Side-chain changes in a minibinder for Immunity protein 35

A helical tryptophan offered the broadest side chain in the chosen site on Immunity protein 35 from Microbacterium, here the target of a 70-residue minibinder. All structures and binding outcomes below were computed by a predictive model, and none was measured in the laboratory.

Target sequence, possibly a single domain of the protein: MIPEETLAAIRTEGLRDYRWFEDATNATDVVAIQRTADGWVVFATDERATPQGRREFTEEGPALENFLSRLRSMNSIAAWREKIRHEEAPRYFVQERRVDGRLVPARLFRRQQTGSGPVDEMLVAVDTWHPDSRGVLDRAVRFPLDADIEEISPEAAQEVFAMVARREYVPLTRR

Starting binder sequence: SDDDDEEEEEAFSAALEKVGGAIKDFDEEVYEEVKKLKKASEVRAYLKKHKGELSSIVIEVLEIMVKLAQ

At the start, the binder's first helix rested Lys18 against that tryptophan, target Trp80, and Phe26 against target Met74. Its fourth helix ran from target Gln52 to Glu88. Each candidate was made from the baseline, the best design up to that point, and compared with it.

The K18R candidate scored below the starting design. Arginine lay against target Trp80 much as lysine had, keeping the positive charge without finding a new partner. Elsewhere, binder Phe26 gained contact with target Arg70, while binder Ser55 lost its hydrogen bond to target Gln52, which may have contributed to the decline.

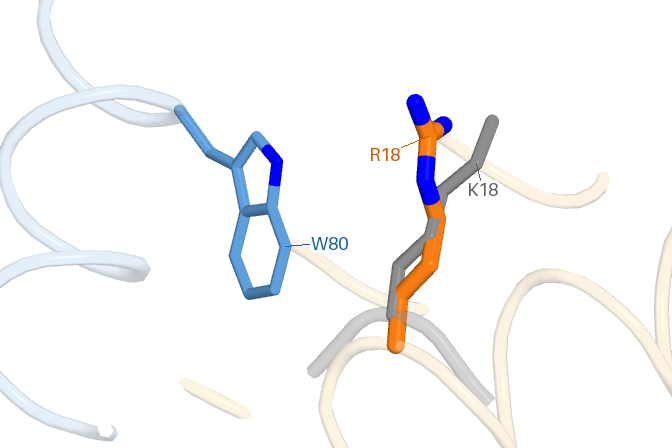
K18R beside target Trp80, with the old side chain in gray, the new one in orange and the target in blue. Dashes in these pictures mark polar contacts in a single prediction; only those that persist from model to model count as bonds in the text.

E60R, in the fourth helix, was superior by the score and became the baseline. Binder Glu60 had formed a salt bridge with target Arg81, whereas arginine reached target Asp29 and Glu47. Pairing with this acidic patch apparently outweighed the like charge of nearby Arg81. The binder also gained packing through Phe26, Ile57 and Ile64, although its Val19 left target Trp80.

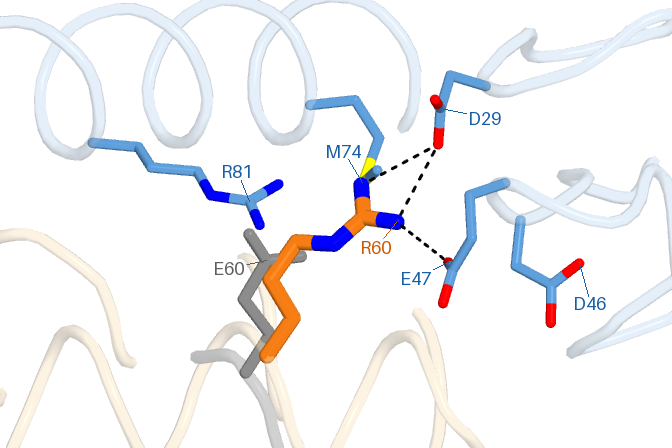
E60R with target Asp29, Asp46, Glu47, Met74 and Arg81.

V61F was expected to enhance affinity and was carried forward alongside E60R. Binder Val61 had packed against target Ile77, and the larger ring extended that contact to Ser73, Met74 and Trp80. Binder Ile64 also settled against target Ile77 and Trp80. Fuller coverage of this largely nonpolar helical face probably repaid the losses elsewhere, including the hydrogen bond from binder Asp25 to target Ser73.

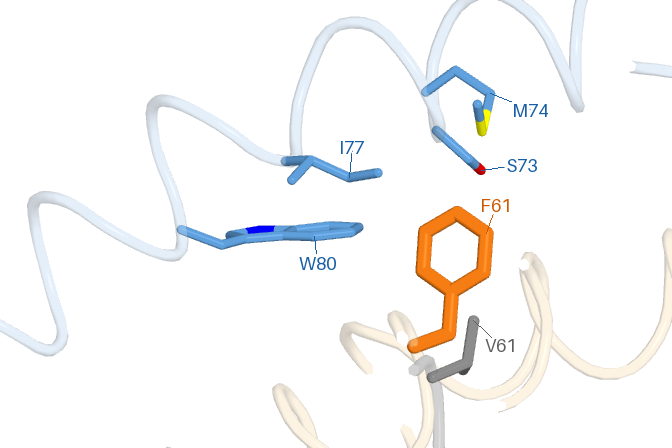
V61F with target Ser73, Met74, Ile77 and Trp80.

With D25N, in the first helix, the candidate scored below the baseline. Binder Asp25 had hydrogen-bonded to target Ser69 and met target Arg70 through packing and a backbone hydrogen bond. Asparagine kept these contacts and added a hydrogen bond to target Asn66. A negative charge near Arg70 may have been worth more than the added bond.

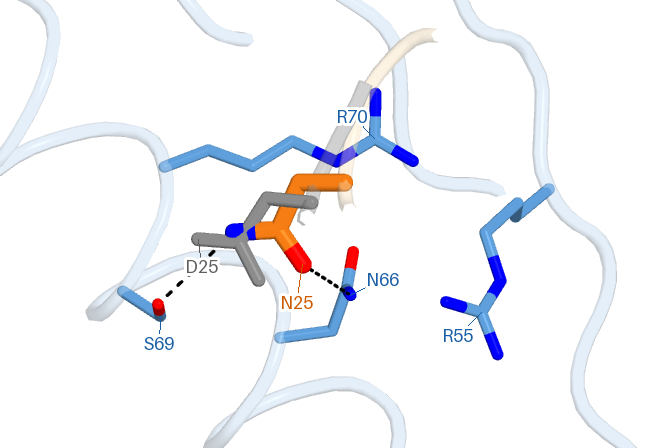
D25N among target Arg55, Asn66, Ser69 and Arg70.

K18E scored about level with the baseline and was not adopted. Glutamate preserved the lysine's packing against target Trp80 and added a hydrogen bond to it, while binder Leu68 picked up target Trp80 and Lys83. A positive charge therefore seemed unnecessary at binder position 18.

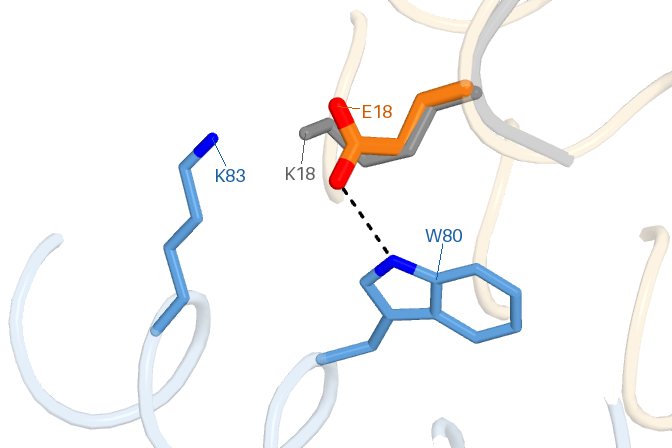
K18E beside target Trp80 and Lys83.

Y31L, in the second helix, was far inferior by the score. Binder Tyr31 had made no consistent contact with the target, yet the leucine candidate could not be placed on the target with any certainty. Interface contacts did not explain this; the tyrosine may have supported the binder's own fold.

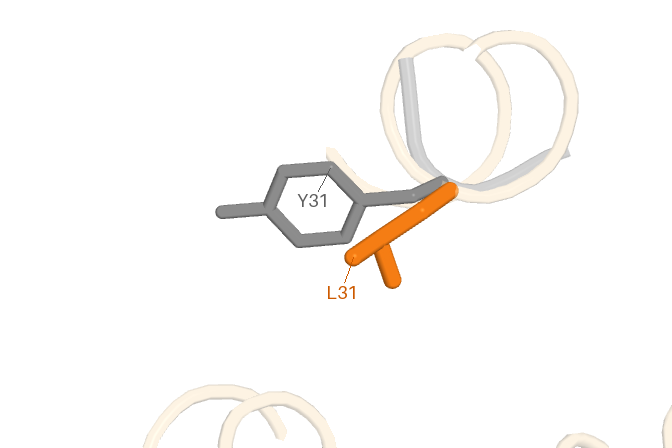
Y31L laid onto the baseline's pose, with no target residue near enough to draw.

K18R, now made on the baseline carrying E60R/V61F, scored far below it. Where lysine had rested against target Trp80, arginine only grazed the ring. Binder Leu68 also lost target Ile84, and binder Gln70 lost target Gly115. The bulky guanidinium group may have fitted this position less well than the end of either lysine or glutamate.

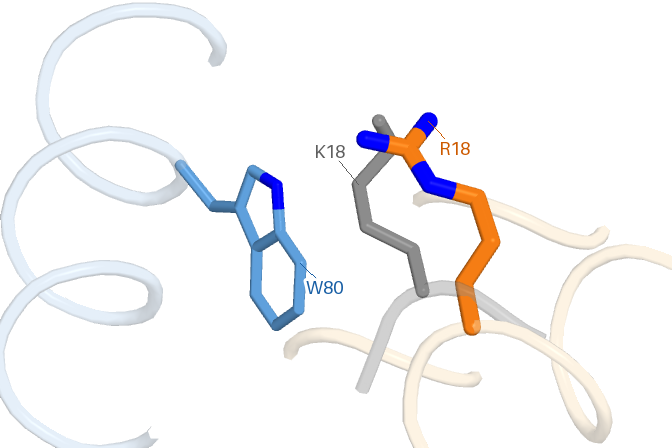
K18R in the E60R/V61F design, beside target Trp80.

The K67L change, late in the fourth helix, was expected to reduce affinity. Binder Lys67 had lain against target Ile84 and Glu88, forming a salt bridge with the latter. Leucine retained only the Ile84 contact, suggesting that a purely hydrophobic side chain could not replace the charge pair.

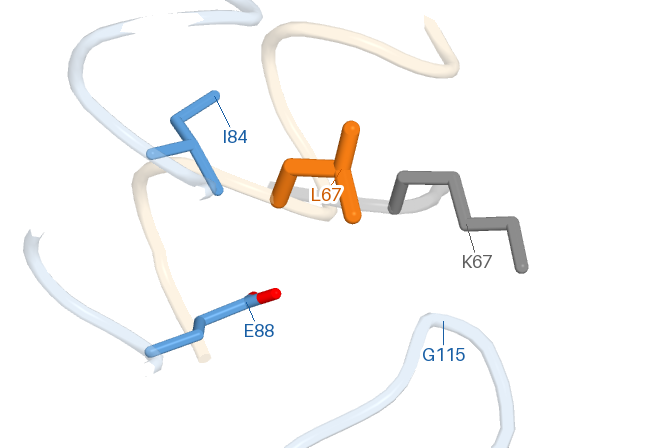
K67L with target Ile84, Glu88 and Gly115.

D4E left the score essentially unchanged, and the baseline stood. Neither acidic side chain engaged the target steadily from this position near the binder's amino terminus. The contact between binder Gln70 and target Gly115 disappeared here at no evident cost, so it probably mattered little.

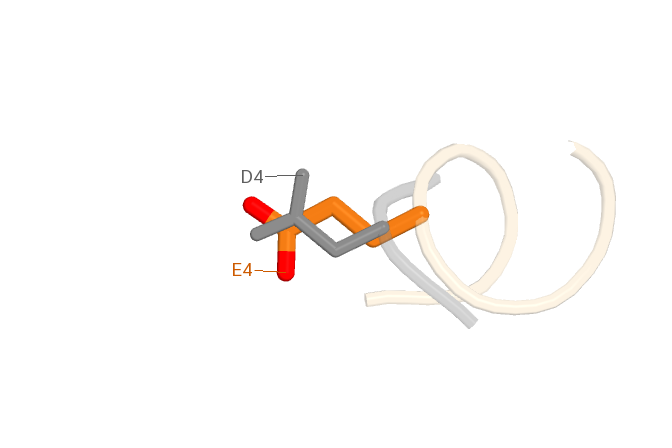
D4E, with no target residue close enough to be shown.

The candidate with K67Y scored far below the baseline. Tyrosine packed against target Trp80 and Ile84 and hydrogen-bonded to Glu87, but gave up the lysine's salt bridge to Glu88. Binder Phe61 meanwhile lost contact with target Met74 and Trp80. The new ring may thus have disturbed the central packing as well as removing a useful charge.

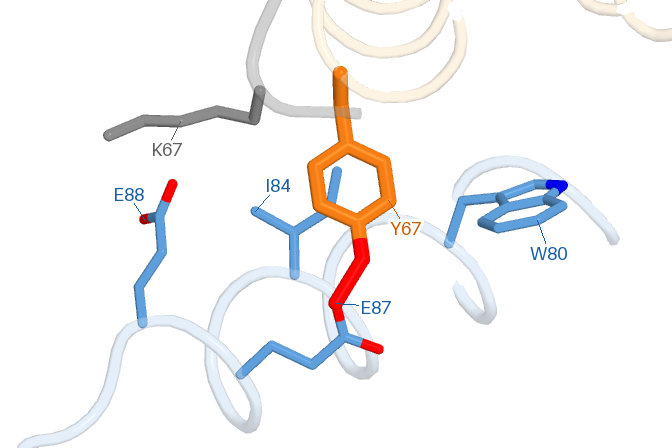
K67Y with target Trp80, Ile84, Glu87 and Glu88.

R60D was expected to reduce affinity sharply. The short aspartate paired with target Arg81, as the original glutamate had, and the salt bridges from binder Arg60 to target Asp29 and Glu47 were lost. The acidic patch again appeared to be the more valuable partner for this position.

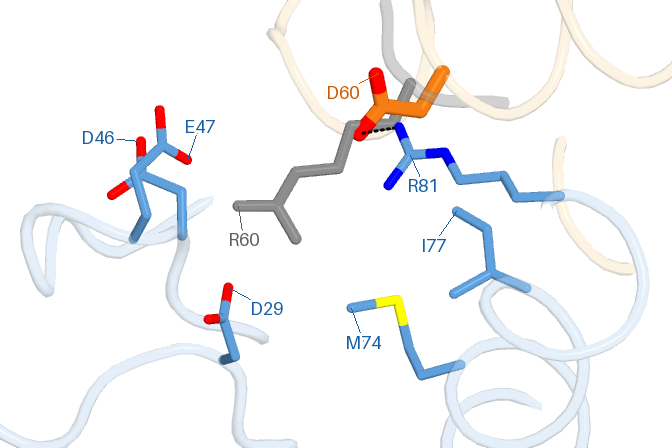
R60D amid target Asp29, Asp46, Glu47, Met74, Ile77 and Arg81.

By the score, S56V was greatly inferior to the baseline. At the start of the fourth helix, binder Ser56 had hydrogen-bonded to target Asp46 and Gln52. Valine, which has no hydroxyl, kept only the backbone hydrogen bond to Gln52. Its branched, nonpolar side chain probably left these polar target groups poorly satisfied.

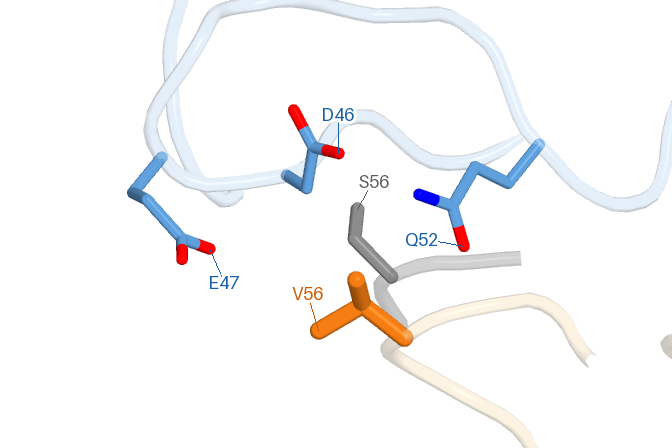
S56V beside target Asp46, Glu47 and Gln52.

I57V scored far below the baseline. Binder Ile57 had nestled against target Ala44, Gln52 and Met74, with a backbone hydrogen bond to Gln52. Valine, just one methylene smaller, merely brushed target Gln52, Met74 and Ile77, and neighboring binder Ser56 lost hydrogen bonds to target Asp46 and Gln52. Filling this hollow seemed to help hold the adjacent polar contacts in place.

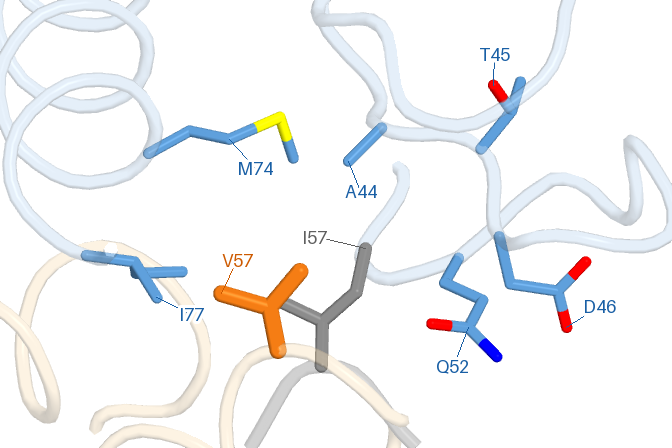
I57V with target Ala44, Thr45, Asp46, Gln52, Met74 and Ile77.

For I57F, a large reduction in affinity was expected. Phenylalanine touched the isoleucine's partners and also target Thr45 and Asp46, but the backbone hydrogen bond to Gln52 was gone, as was the packing of binder Ser55 against that residue. Together with the valine result, this suggested a space closely matched to isoleucine in size and shape.

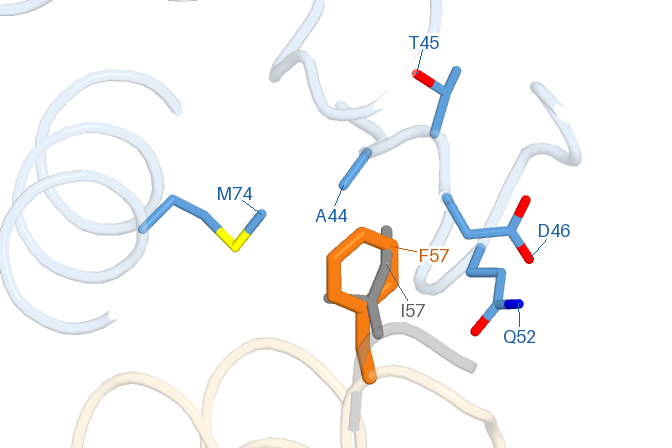
I57F with target Ala44, Thr45, Asp46, Gln52 and Met74.

R60Q proved far inferior by the score. Neutral glutamine lay against target Ile77 and Arg81 and hydrogen-bonded to the latter, but could not replace the arginine's salt bridges to Asp29 and Glu47. Binder Asp25 and Ser56 lost hydrogen bonds too. Polarity alone appeared insufficient at a position best served by reach and positive charge.

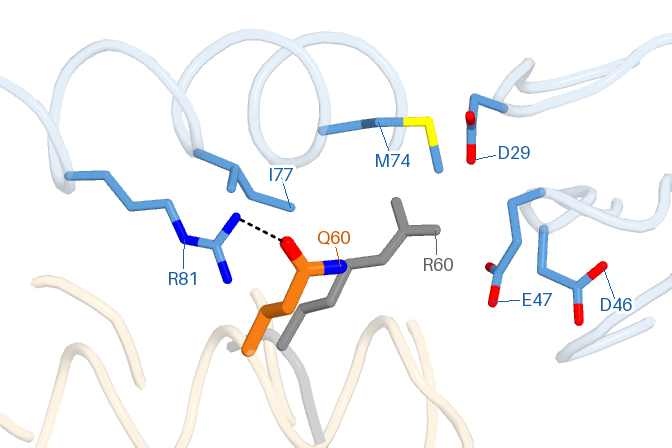
R60Q amid target Asp29, Asp46, Glu47, Met74, Ile77 and Arg81.

The K67E candidate scored below the baseline. Glutamate stayed against target Ile84 but exchanged the lysine's salt bridge to Glu88 for one to target Arg81, which binder Glu63 also engaged. The new pairings apparently fell short of compensating for the loss of Glu88.

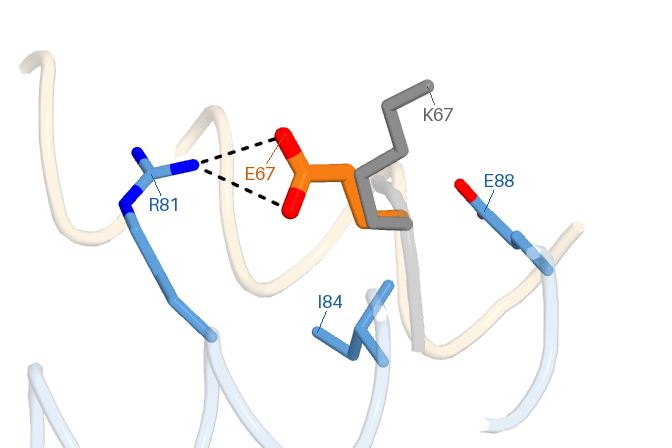
K67E with target Arg81, Ile84 and Glu88.

The best design overall was E60R/V61F, which scored far above the starting binder and had a confidently predicted interface.

Final binder sequence: SDDDDEEEEEAFSAALEKVGGAIKDFDEEVYEEVKKLKKASEVRAYLKKHKGELSSIVIRFLEIMVKLAQ

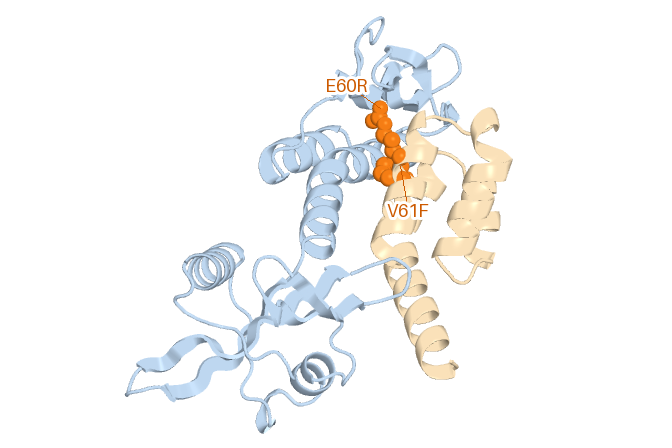
The whole final complex, with the target in pale blue, the binder in pale orange and the E60R/V61F side chains as orange spheres.

The predictions favored an interface carried mainly by the binder's fourth helix. Position 56 called for a small hydroxyl side chain facing target Asp46 and Gln52, and position 57 for isoleucine against target Ala44, Gln52 and Met74. A long, positive side chain suited position 60, reaching target Asp29 and Glu47, and an aromatic ring suited position 61, over target Met74, Ile77 and Trp80. At position 67, lysine supplied both a hydrocarbon stem for target Ile84 and a charge for Glu88. In the binder's first helix, aspartate was preferred at 25, beside target Arg70, and either lysine or glutamate served at 18; Phe26 added packing but was never varied.

The binder changes that the predictions disfavored were arginine at 18, the neutral amide at 25, a nonpolar replacement at 56, a smaller or larger side chain at 57, and loss of positive charge at 60 or 67. They also favored keeping binder Tyr31, even though it made no steady contact with the target.